The starting design was a 73-residue minibinder that laid its first and third helices against a mostly helical face of the target, a RelE/ParE family toxin from a type II toxin-antitoxin system of Eubacteriales. Every structure and every effect on binding described here came from a computational prediction, not a measurement.

Target sequence: MNVVVNDLAKQSLIDINYYNYQYSLRNAIETNRNILFRIHDLEDSPYIGRYIPEMSDKRFREIIYKSSRHSGYRIMYYISENTDTIYIFNILNSKQDFNRILKLHNYFNNYFNF

Starting design: MDEDEDSSEFIKDSIPFLDFLLEIYIEYKDKDGSISEEKLYKEFKKFVDKNDGISVDFLEIQFKRFIKVLYKN

This is the structural model for those sequences.
């Protein structure tokens, strides 16, 4: 499948990287790089992600990148069978509340306008 | 749809740039911070020249943020 990273997910990677710079430049760069490798792997393995618990639509999946025993990132994507395309629409620290983010942002409007 | 092939270029451009930043970090640490910002910017220009088609303005903003943090620590 083709992989598309949308603007929100691109900005999330940039923000994660810059935030992590404040703790460890090396770790921040390696984390961002490893997240990109996990995203690239979805080209060949689009269904390895679990269903997103906060959502009821089975086209939405996520993979988890664990950067340590206590920290990780949710890489959230949408599978469009009709276009043979995966859309990476969000990347969150595992401790962020996605339900609150859904209520504060019009995610459904952005995804249904694909 | 207005998001055609942009994402393939984003991944392709971002990975080499992150590798470049890691090389700069290692060089800075190996020299105990005694390398000039001017030299690091020359290295950034070489990286951009080798990687045609990359958005220079976007990467330069990210490089400036990296340099600011690098010399703070």
């Amino acid at each position: 499948m083709n992989v598309v990273v949308n603007d929100l997910a691109k900005q999330s990677l940039i923000d994660i990287n810059y935030y992590n710079y404040q703790y460890s430049l090396r770790n921040a760069i390696e984390t961002n790089r490893n997240i990109l490798f996990r995203i690239h792997d979805l080209e060949d393995s689009p269904y390895i992600g679990r269903y997103i618990p906060e959502m009821s639509d089975k086209r939405f999946r996520e993979i988890i990148y664990k950067s340590s025993r206590h920290s990780g990132y949710r890489i959230m994507y949408y599978i469009s069978e009709n276009t043979d395309t995966i859309y990476i629409f969000n990347i969150l620290n595992s401790k962020q509340d996605f339900n609150r983010i859904l209520k504060l942002h019009n995610y459904f409007n952005n995804y249904f306008n694909f | 749809m207005d998001e055609d092939e942009d994402s393939s270029e984003f991944i392709k451009d971002s990975i080499p740039f992150l590798d470049f930043l890691l090389e700069i970090y290692i060089e800075y640490k190996d020299k105990d911070g005694s390398i000039s910002e001017e030299k690091l910017y020359k290295e950034f220009k070489k990286f951009v020249d080798k990687n045609d088609g990359i958005s220079v303005d976007f990467l330069e903003i990210q490089f400036k943020r990296f340099i600011k943090v690098l010399y703070k620590n």

In the binder's opening loop, Ser7 hydrogen bonded to the backbone of target Val5, a strand residue. Along helix 1, binder Phe10, Ile11, Ile15 and Leu18 covered a patch that included target Val5, Leu13, Ile29, Leu36 and Phe37, while binder Asp19 formed a salt bridge with target Arg33. From helix 3, binder Phe58 met target Ile14, and binder Arg65, Phe66, Val69 and Leu70 spread across target Tyr18, Tyr21 and Leu25.

The first design, D6S+F10Q, was predicted to weaken binding greatly. Binder Phe10 had rested against target Val5, Lys10 and Leu13, whereas binder Asp6 had no lasting contact. After the swaps, the binder could not be placed reliably. Trading an aromatic ring for a polar amide on that greasy patch was the likelier cause, though neither swap was tested alone.

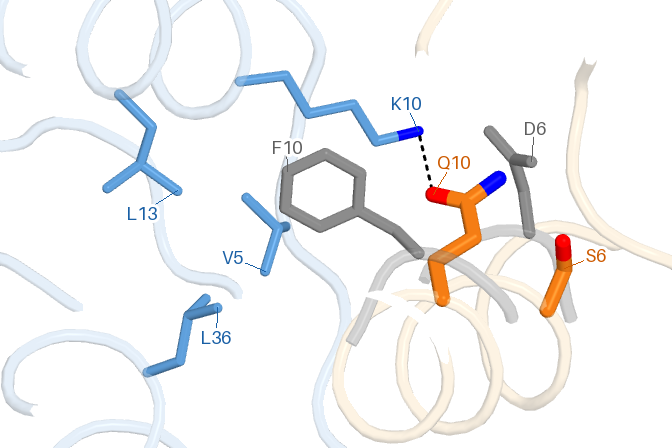
F10Q and D6S with target Val5, Lys10, Leu13 and Leu36, showing old side chains in gray, new ones in orange and target residues in blue. The close-ups each come from a single predicted structure, whose polar contacts are dashed; only those that persist from model to model count as bonds in the text.

As a result of I11V+L21M, predicted affinity was neither gained nor lost. Binder Ile11 had touched target Val5 and Leu36, and the shorter valine kept only Leu36. Methionine at binder position 21 met target Ile29 as leucine had. Both swaps preserved hydrophobic character, which may be why they were tolerated. The starting design stayed in place.

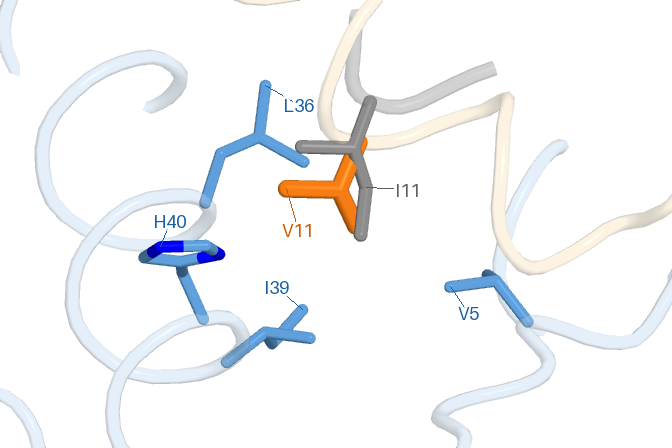
I11V beside target Val5, Leu36, Ile39 and His40.

Modeling suggested that, upon D6V+L18K, the binder lost much of its affinity. Binder Leu18 had nestled among target Ile29, Asn32 and Arg33, while binder Asp6 had no regular partner. No trustworthy pose emerged for the variant. Burying a lysine is costly, especially beside an arginine, so suspicion fell mainly on L18K.

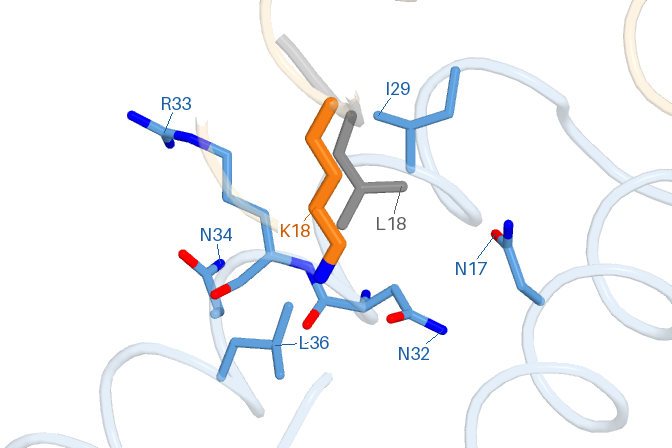
L18K overlaid on the earlier pose, near target Ile29, Asn32, Arg33 and Leu36.

Following Y25V, the binder was expected to hold the target more tightly, and this became the best design so far. Binder Tyr25, on helix 1, had leaned on target Leu25 and Arg26, whereas valine touched only Leu25. A compact side chain may have fitted this spot more comfortably, but the contacts alone did not explain the gain.

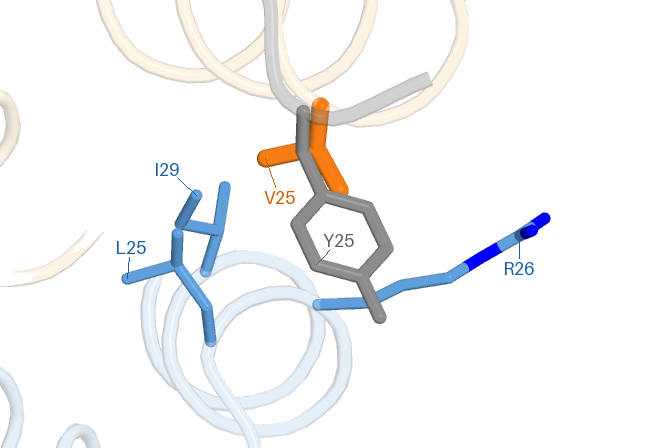
Y25V facing target Leu25, Arg26 and Ile29.

For the E38K variant, the modeled interface bound no differently, and the swap was dropped. Binder position 38 lay on helix 2, where neither glutamate nor lysine engaged the target, so reversing the charge presumably had little to act on.

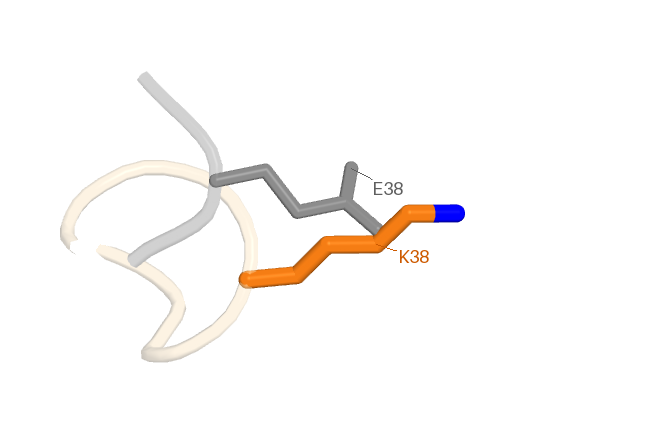
E38K, with no target residue near enough to draw.

The I26D+V69F design was classed as affinity-enhancing in the prediction, and both swaps were carried forward. On helix 1, binder Ile26 had only grazed target Arg26, but aspartate made a salt bridge with it. On helix 3, binder Val69 had touched target Tyr21 and Leu25, while phenylalanine lay against Tyr18, Tyr21 and Gln22. Charge pairing and aromatic packing were both plausible contributors, and their shares could not be separated.

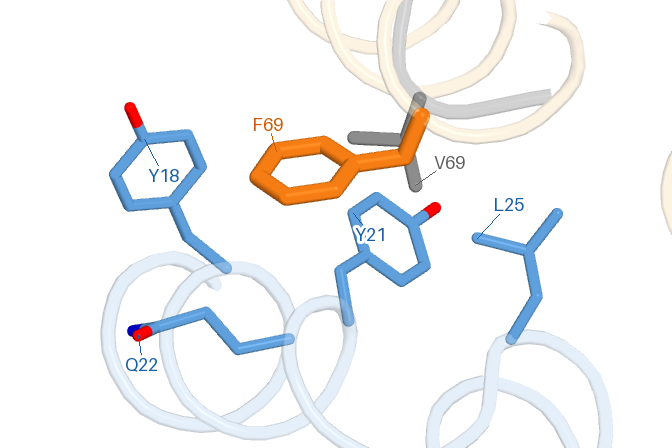
V69F among target Tyr18, Tyr21, Gln22 and Leu25.

D6E+I11V had no appreciable effect on predicted binding and was set aside. Binder position 6 remained acidic and unengaged. Binder Ile11, which in the best design so far met target Val5 and Ile39, gave way to a valine on target Leu36, apparently a fair exchange of hydrophobic partners.

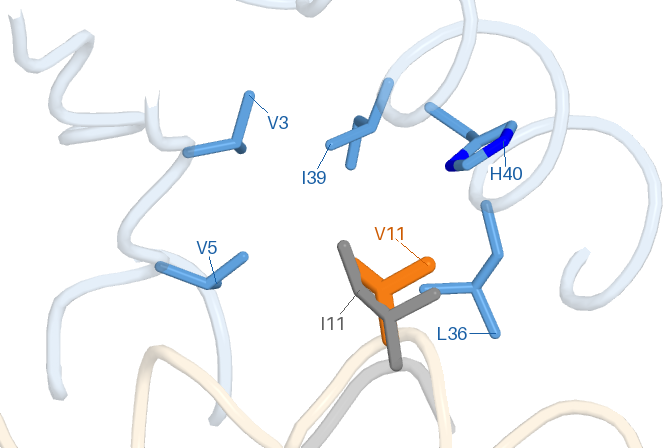
I11V with target Val3, Val5, Leu36, Ile39 and His40.

As a result of D2N+L18M, computed affinity stayed about level, and neither swap was kept. Binder position 2, in the opening loop, made no stable contact in either form. Binder Met18 retained leucine's contacts with target Ile29 and Arg33 but not Asn32, and binder Ser14 came to touch target Leu36. A flexible, uncharged chain seemed acceptable at position 18.

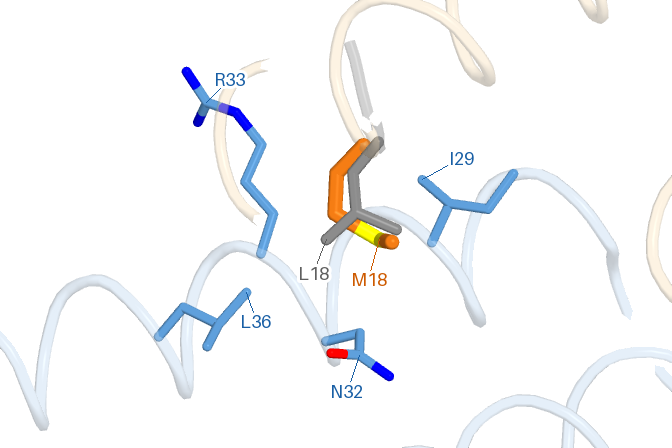
L18M against target Ile29, Asn32, Arg33 and Leu36.

Modeling suggested that, upon L18M+R65N, the binder gained affinity, making this the best design so far. Binder Met18 covered target Ile29, Asn32 and Arg33, as leucine had, and also reached Leu36. On helix 3, binder Asn65 kept arginine's contact with target Tyr18 and added Tyr21. Elsewhere, binder Ser14 replaced Phe10 against target Leu36, and binder Phe58 picked up target Lys10 and Leu13. Since L18M had been neutral alongside D2N, R65N or the pairing may have made the difference.

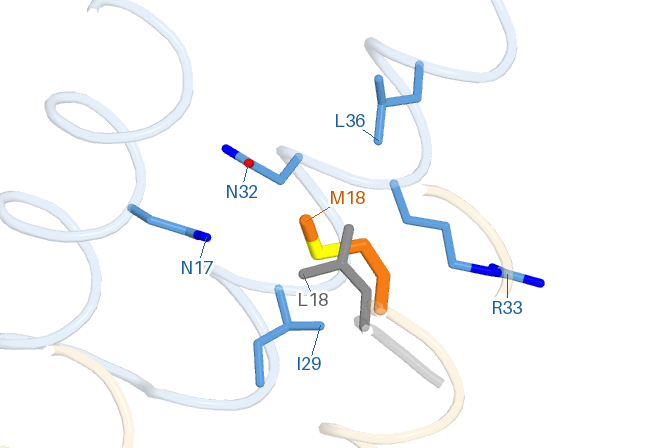
L18M surrounded by target Asn17, Ile29, Asn32, Arg33 and Leu36.

Following S7I+N65W, the binder was expected to bind far less tightly. Binder Ser7 had been hydrogen bonding to the backbone of target Val3 and touching Val4, and isoleucine kept only the Val4 contact. Binder Trp65 held target Tyr18 but lost Tyr21. Binder Met18, Phe58 and Ile61 also parted from target Leu36, Leu13 and Ile14, respectively, although binder Val25 regained target Leu25. Such scattered losses hinted that the added bulk had shifted how the helices sat.

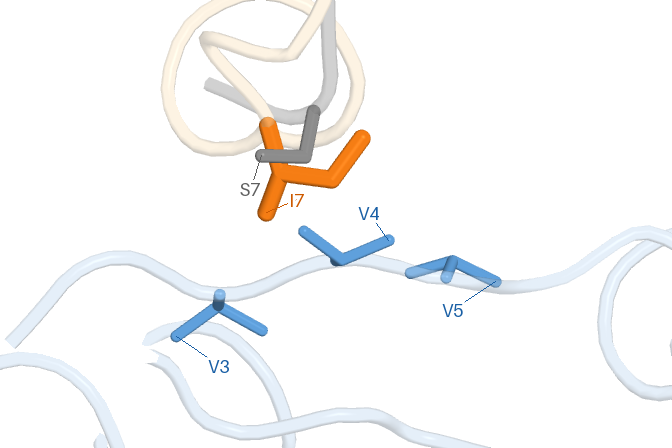
S7I next to target Val3, Val4 and Val5.

For the F58Y variant, predicted binding was essentially unchanged, so the swap was not adopted. Tyrosine kept the ring's contacts with target Lys10 and Ile14 but not Leu13. Binder Met18 left target Leu36, binder Asn65 left target Tyr21, and binder Gln62 lost a hydrogen bond to target Asn32. Lost contacts, then, did not always signal a poorer design.

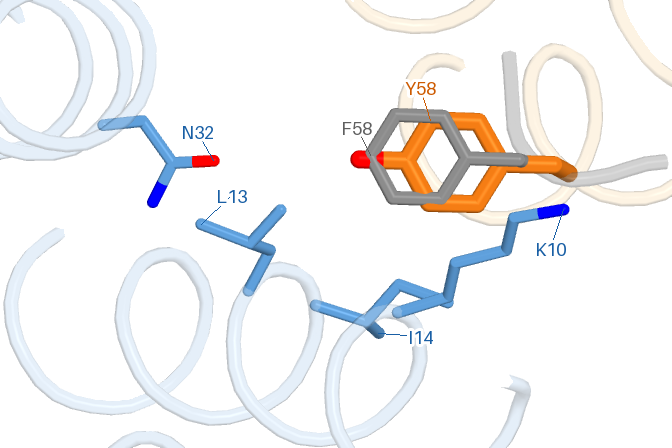
F58Y near target Lys10, Leu13, Ile14 and Asn32.

The I11A+M18L design was computed to be affinity-reducing. Binder Ile11 had spanned target Val3, Val5, Ile39 and His40, whereas alanine touched Leu36, Ile39 and His40 and reached neither valine. Restoring binder Leu18 gave up that position's contact with target Leu36. Among other shifts, binder Gln62 lost a hydrogen bond to target Asn17, and binder Lys12 settled against target His40. Thinner hydrophobic packing at either swapped position could have caused the decline.

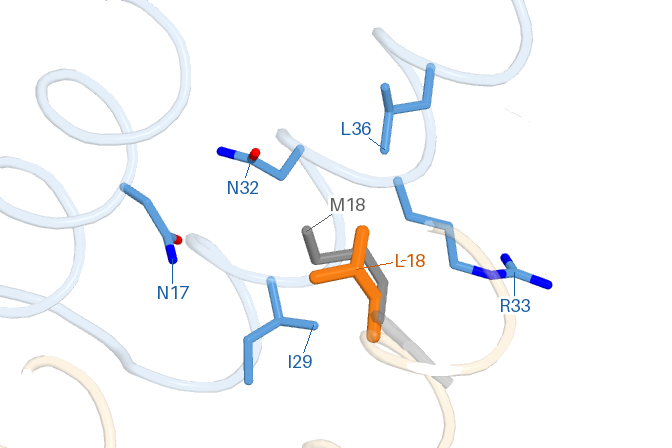
M18L with target Asn17, Ile29, Asn32, Arg33 and Leu36.

S7Y+I15W weakened predicted binding. Binder Tyr7 lay on target Val4 and Val5 but lacked serine's hydrogen bond to the Val3 backbone. Binder Ile15 had covered target Leu36 and Phe37, while tryptophan met Arg33, Phe37 and His40, and binder Asp19 no longer pressed against target Arg33. The missing bond, crowding by the large indole ring, or both may have been responsible.

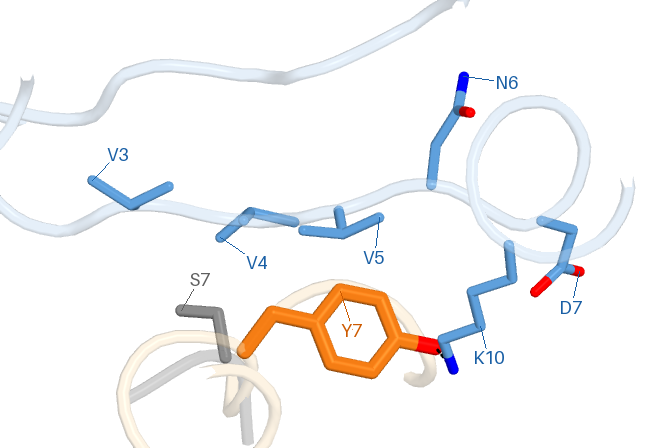
S7Y alongside target Val3, Val4, Val5, Asp7 and Lys10.

As a result of I11N+N65I, a great deal of predicted affinity was lost. Binder Asn11 kept none of isoleucine's hold on target Val3, Val5, Ile39 and His40, and binder Ile65 retained target Tyr21 but not Tyr18. Other changes included binder Ser7 slipping off target Val4 and binder Phe58 off target Leu13. A polar amide probably suited the largely hydrophobic site of position 11 poorly, though N65I may have shared the blame.

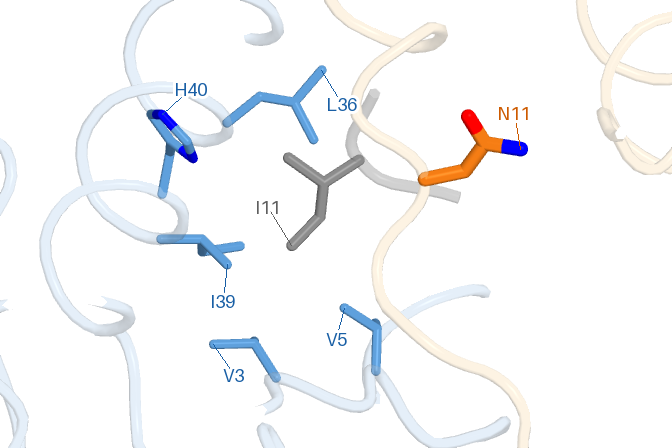
I11N opposite target Val3, Val5, Leu36, Ile39 and His40.

Modeling suggested that, upon I11V alone, the binder retained its affinity, and the best design so far stood. Valine touched target Leu36 and His40, giving up isoleucine's contacts with Val3, Val5 and Ile39. This isolated swap implied that a branched hydrophobic side chain could serve here without having exactly the same partners.

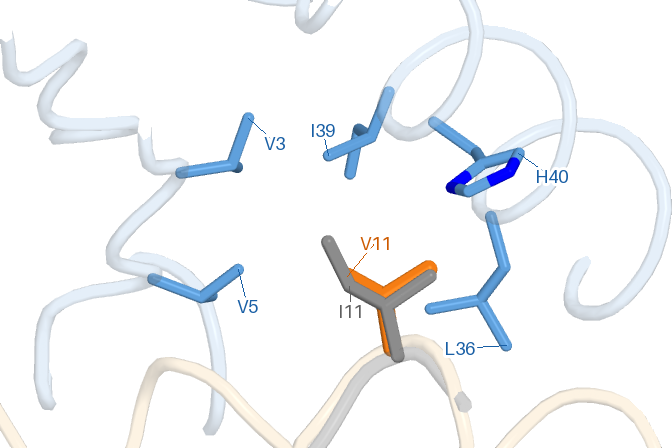
I11V amid target Val3, Val5, Leu36, Ile39 and His40.

Following S7D+F58Y, the binder was predicted to bind more tightly, and both swaps were kept. Binder Asp7 exchanged serine's contacts with target Val3 and Val4 for packing and a salt bridge with Lys10. Binder Tyr58 again held target Lys10 and Ile14 without Leu13, and binder Met18 and Asn65 again left target Leu36 and Tyr21, respectively. Because F58Y alone had been neutral in the same background, the new charge pair was the likeliest source of the gain. Serine's hydrogen bond seemed dispensable when another polar interaction replaced it.

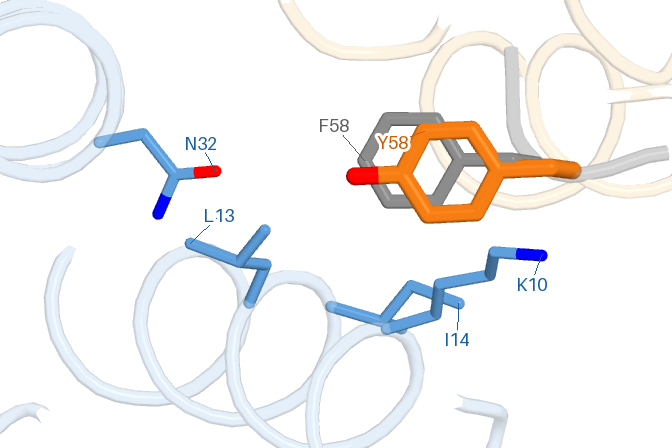
F58Y beside target Lys10, Leu13, Ile14 and Asn32.

For the D2N+E60K variant, the modeled interface bound about as well as before, and the swaps were dropped. Neither binder position 2 in the loop nor position 60 on helix 3 engaged the target, before or after. Binder Val25 regained its contact with target Leu25, to no evident benefit.

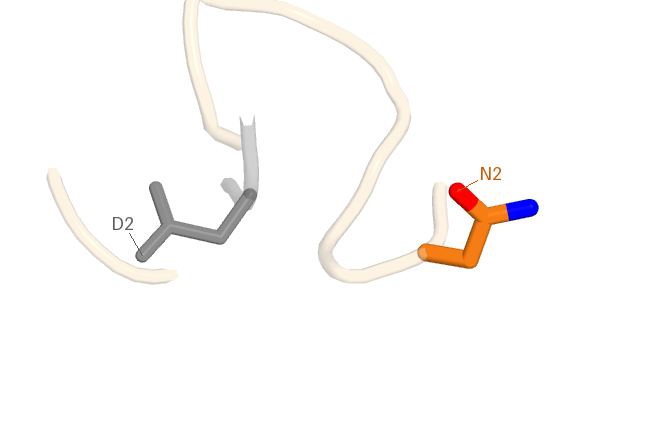
D2N, with the old binder overlaid on the new pose and no target residue close enough to show.

I11V, made now in the design carrying Asp7 and Tyr58, was computed to be affinity-neutral and was not kept. Binder Ile11 had touched target Val5, Ile39 and His40, while valine met only His40. The smaller footprint did not explain the even result, but that result matched the earlier tolerance of valine.

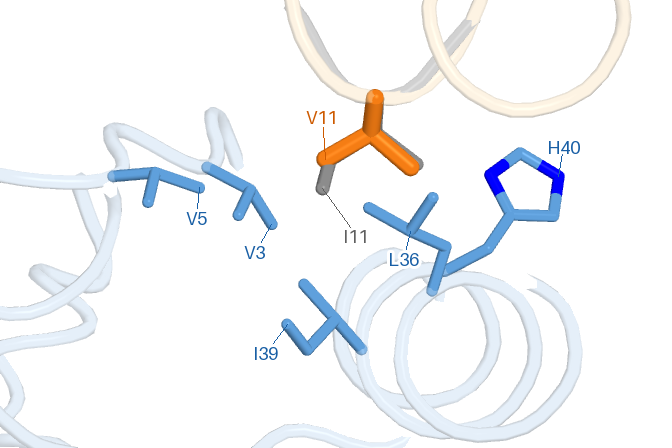
I11V facing target Val3, Val5, Leu36, Ile39 and His40.

I11V+V48I had no clear effect on predicted binding, and neither swap was retained. Binder Val11 stayed against target Ile39 and His40 but lost Val5. Binder position 48, on helix 2, had no persistent target contact with either side chain, so this conservative swap probably went unfelt at the interface.

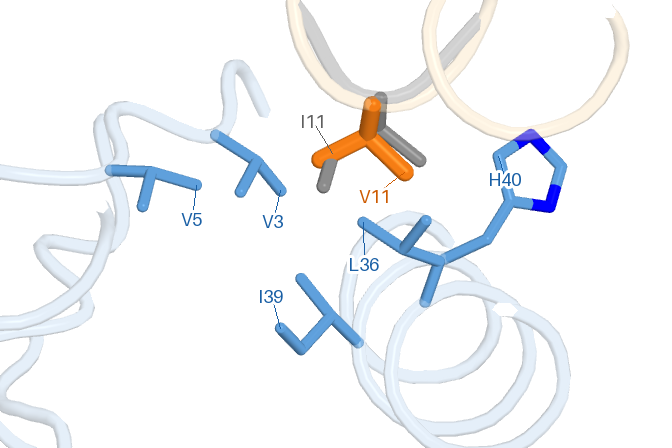
I11V near target Val3, Val5, Leu36, Ile39 and His40.

The best design overall therefore carried S7D+L18M+Y25V+I26D+F58Y+R65N+V69F. It was predicted to bind far better than the starting design, and its interface was modeled with confidence.

Final design: MDEDEDDSEFIKDSIPFMDFLLEIVDEYKDKDGSISEEKLYKEFKKFVDKNDGISVDYLEIQFKNFIKFLYKN

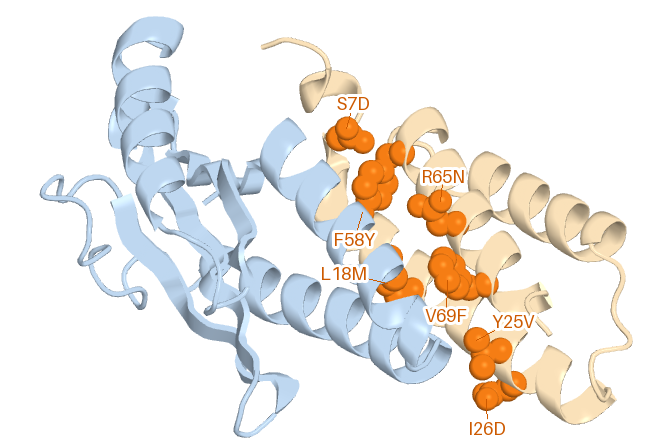
The whole final complex, with the target in pale blue, the binder in pale orange and side chains that differ from the start as orange spheres.

Taken together, the predictions favored a hydrophobic stripe along binder helix 1. That meant phenylalanine at position 10 against target Val5, Lys10 and Leu13, isoleucine or valine at 11 near target Ile39 and His40, isoleucine at 15 on target Leu36 and Phe37, and methionine or leucine at 18 beside target Ile29 and Arg33. Small valine was preferred to tyrosine at binder position 25. Around this stripe, the favored designs answered positive charges with aspartates, pairing binder Asp7 with target Lys10, binder Asp19 with target Arg33, and binder Asp26 with target Arg26.

On helix 3, the predictions favored aromatic rings, with phenylalanine or tyrosine at binder position 58 over target Lys10 and Ile14, and binder Phe66 and Phe69 across target Tyr18, Tyr21 and Leu25. Modest polar side chains fitted between them, binder Gln62 hydrogen bonding to target Asn17 and binder Asn65 resting on target Tyr18.

The predictions disfavored designs with polar or charged side chains at binder positions 10, 11 or 18, alanine at 11, tryptophan at 15, or bulky hydrophobic residues at 7 or 65, although each of these warnings came from paired swaps. Changes at binder positions 2, 38, 48 and 60, which lay off the interface, offered no predicted gain.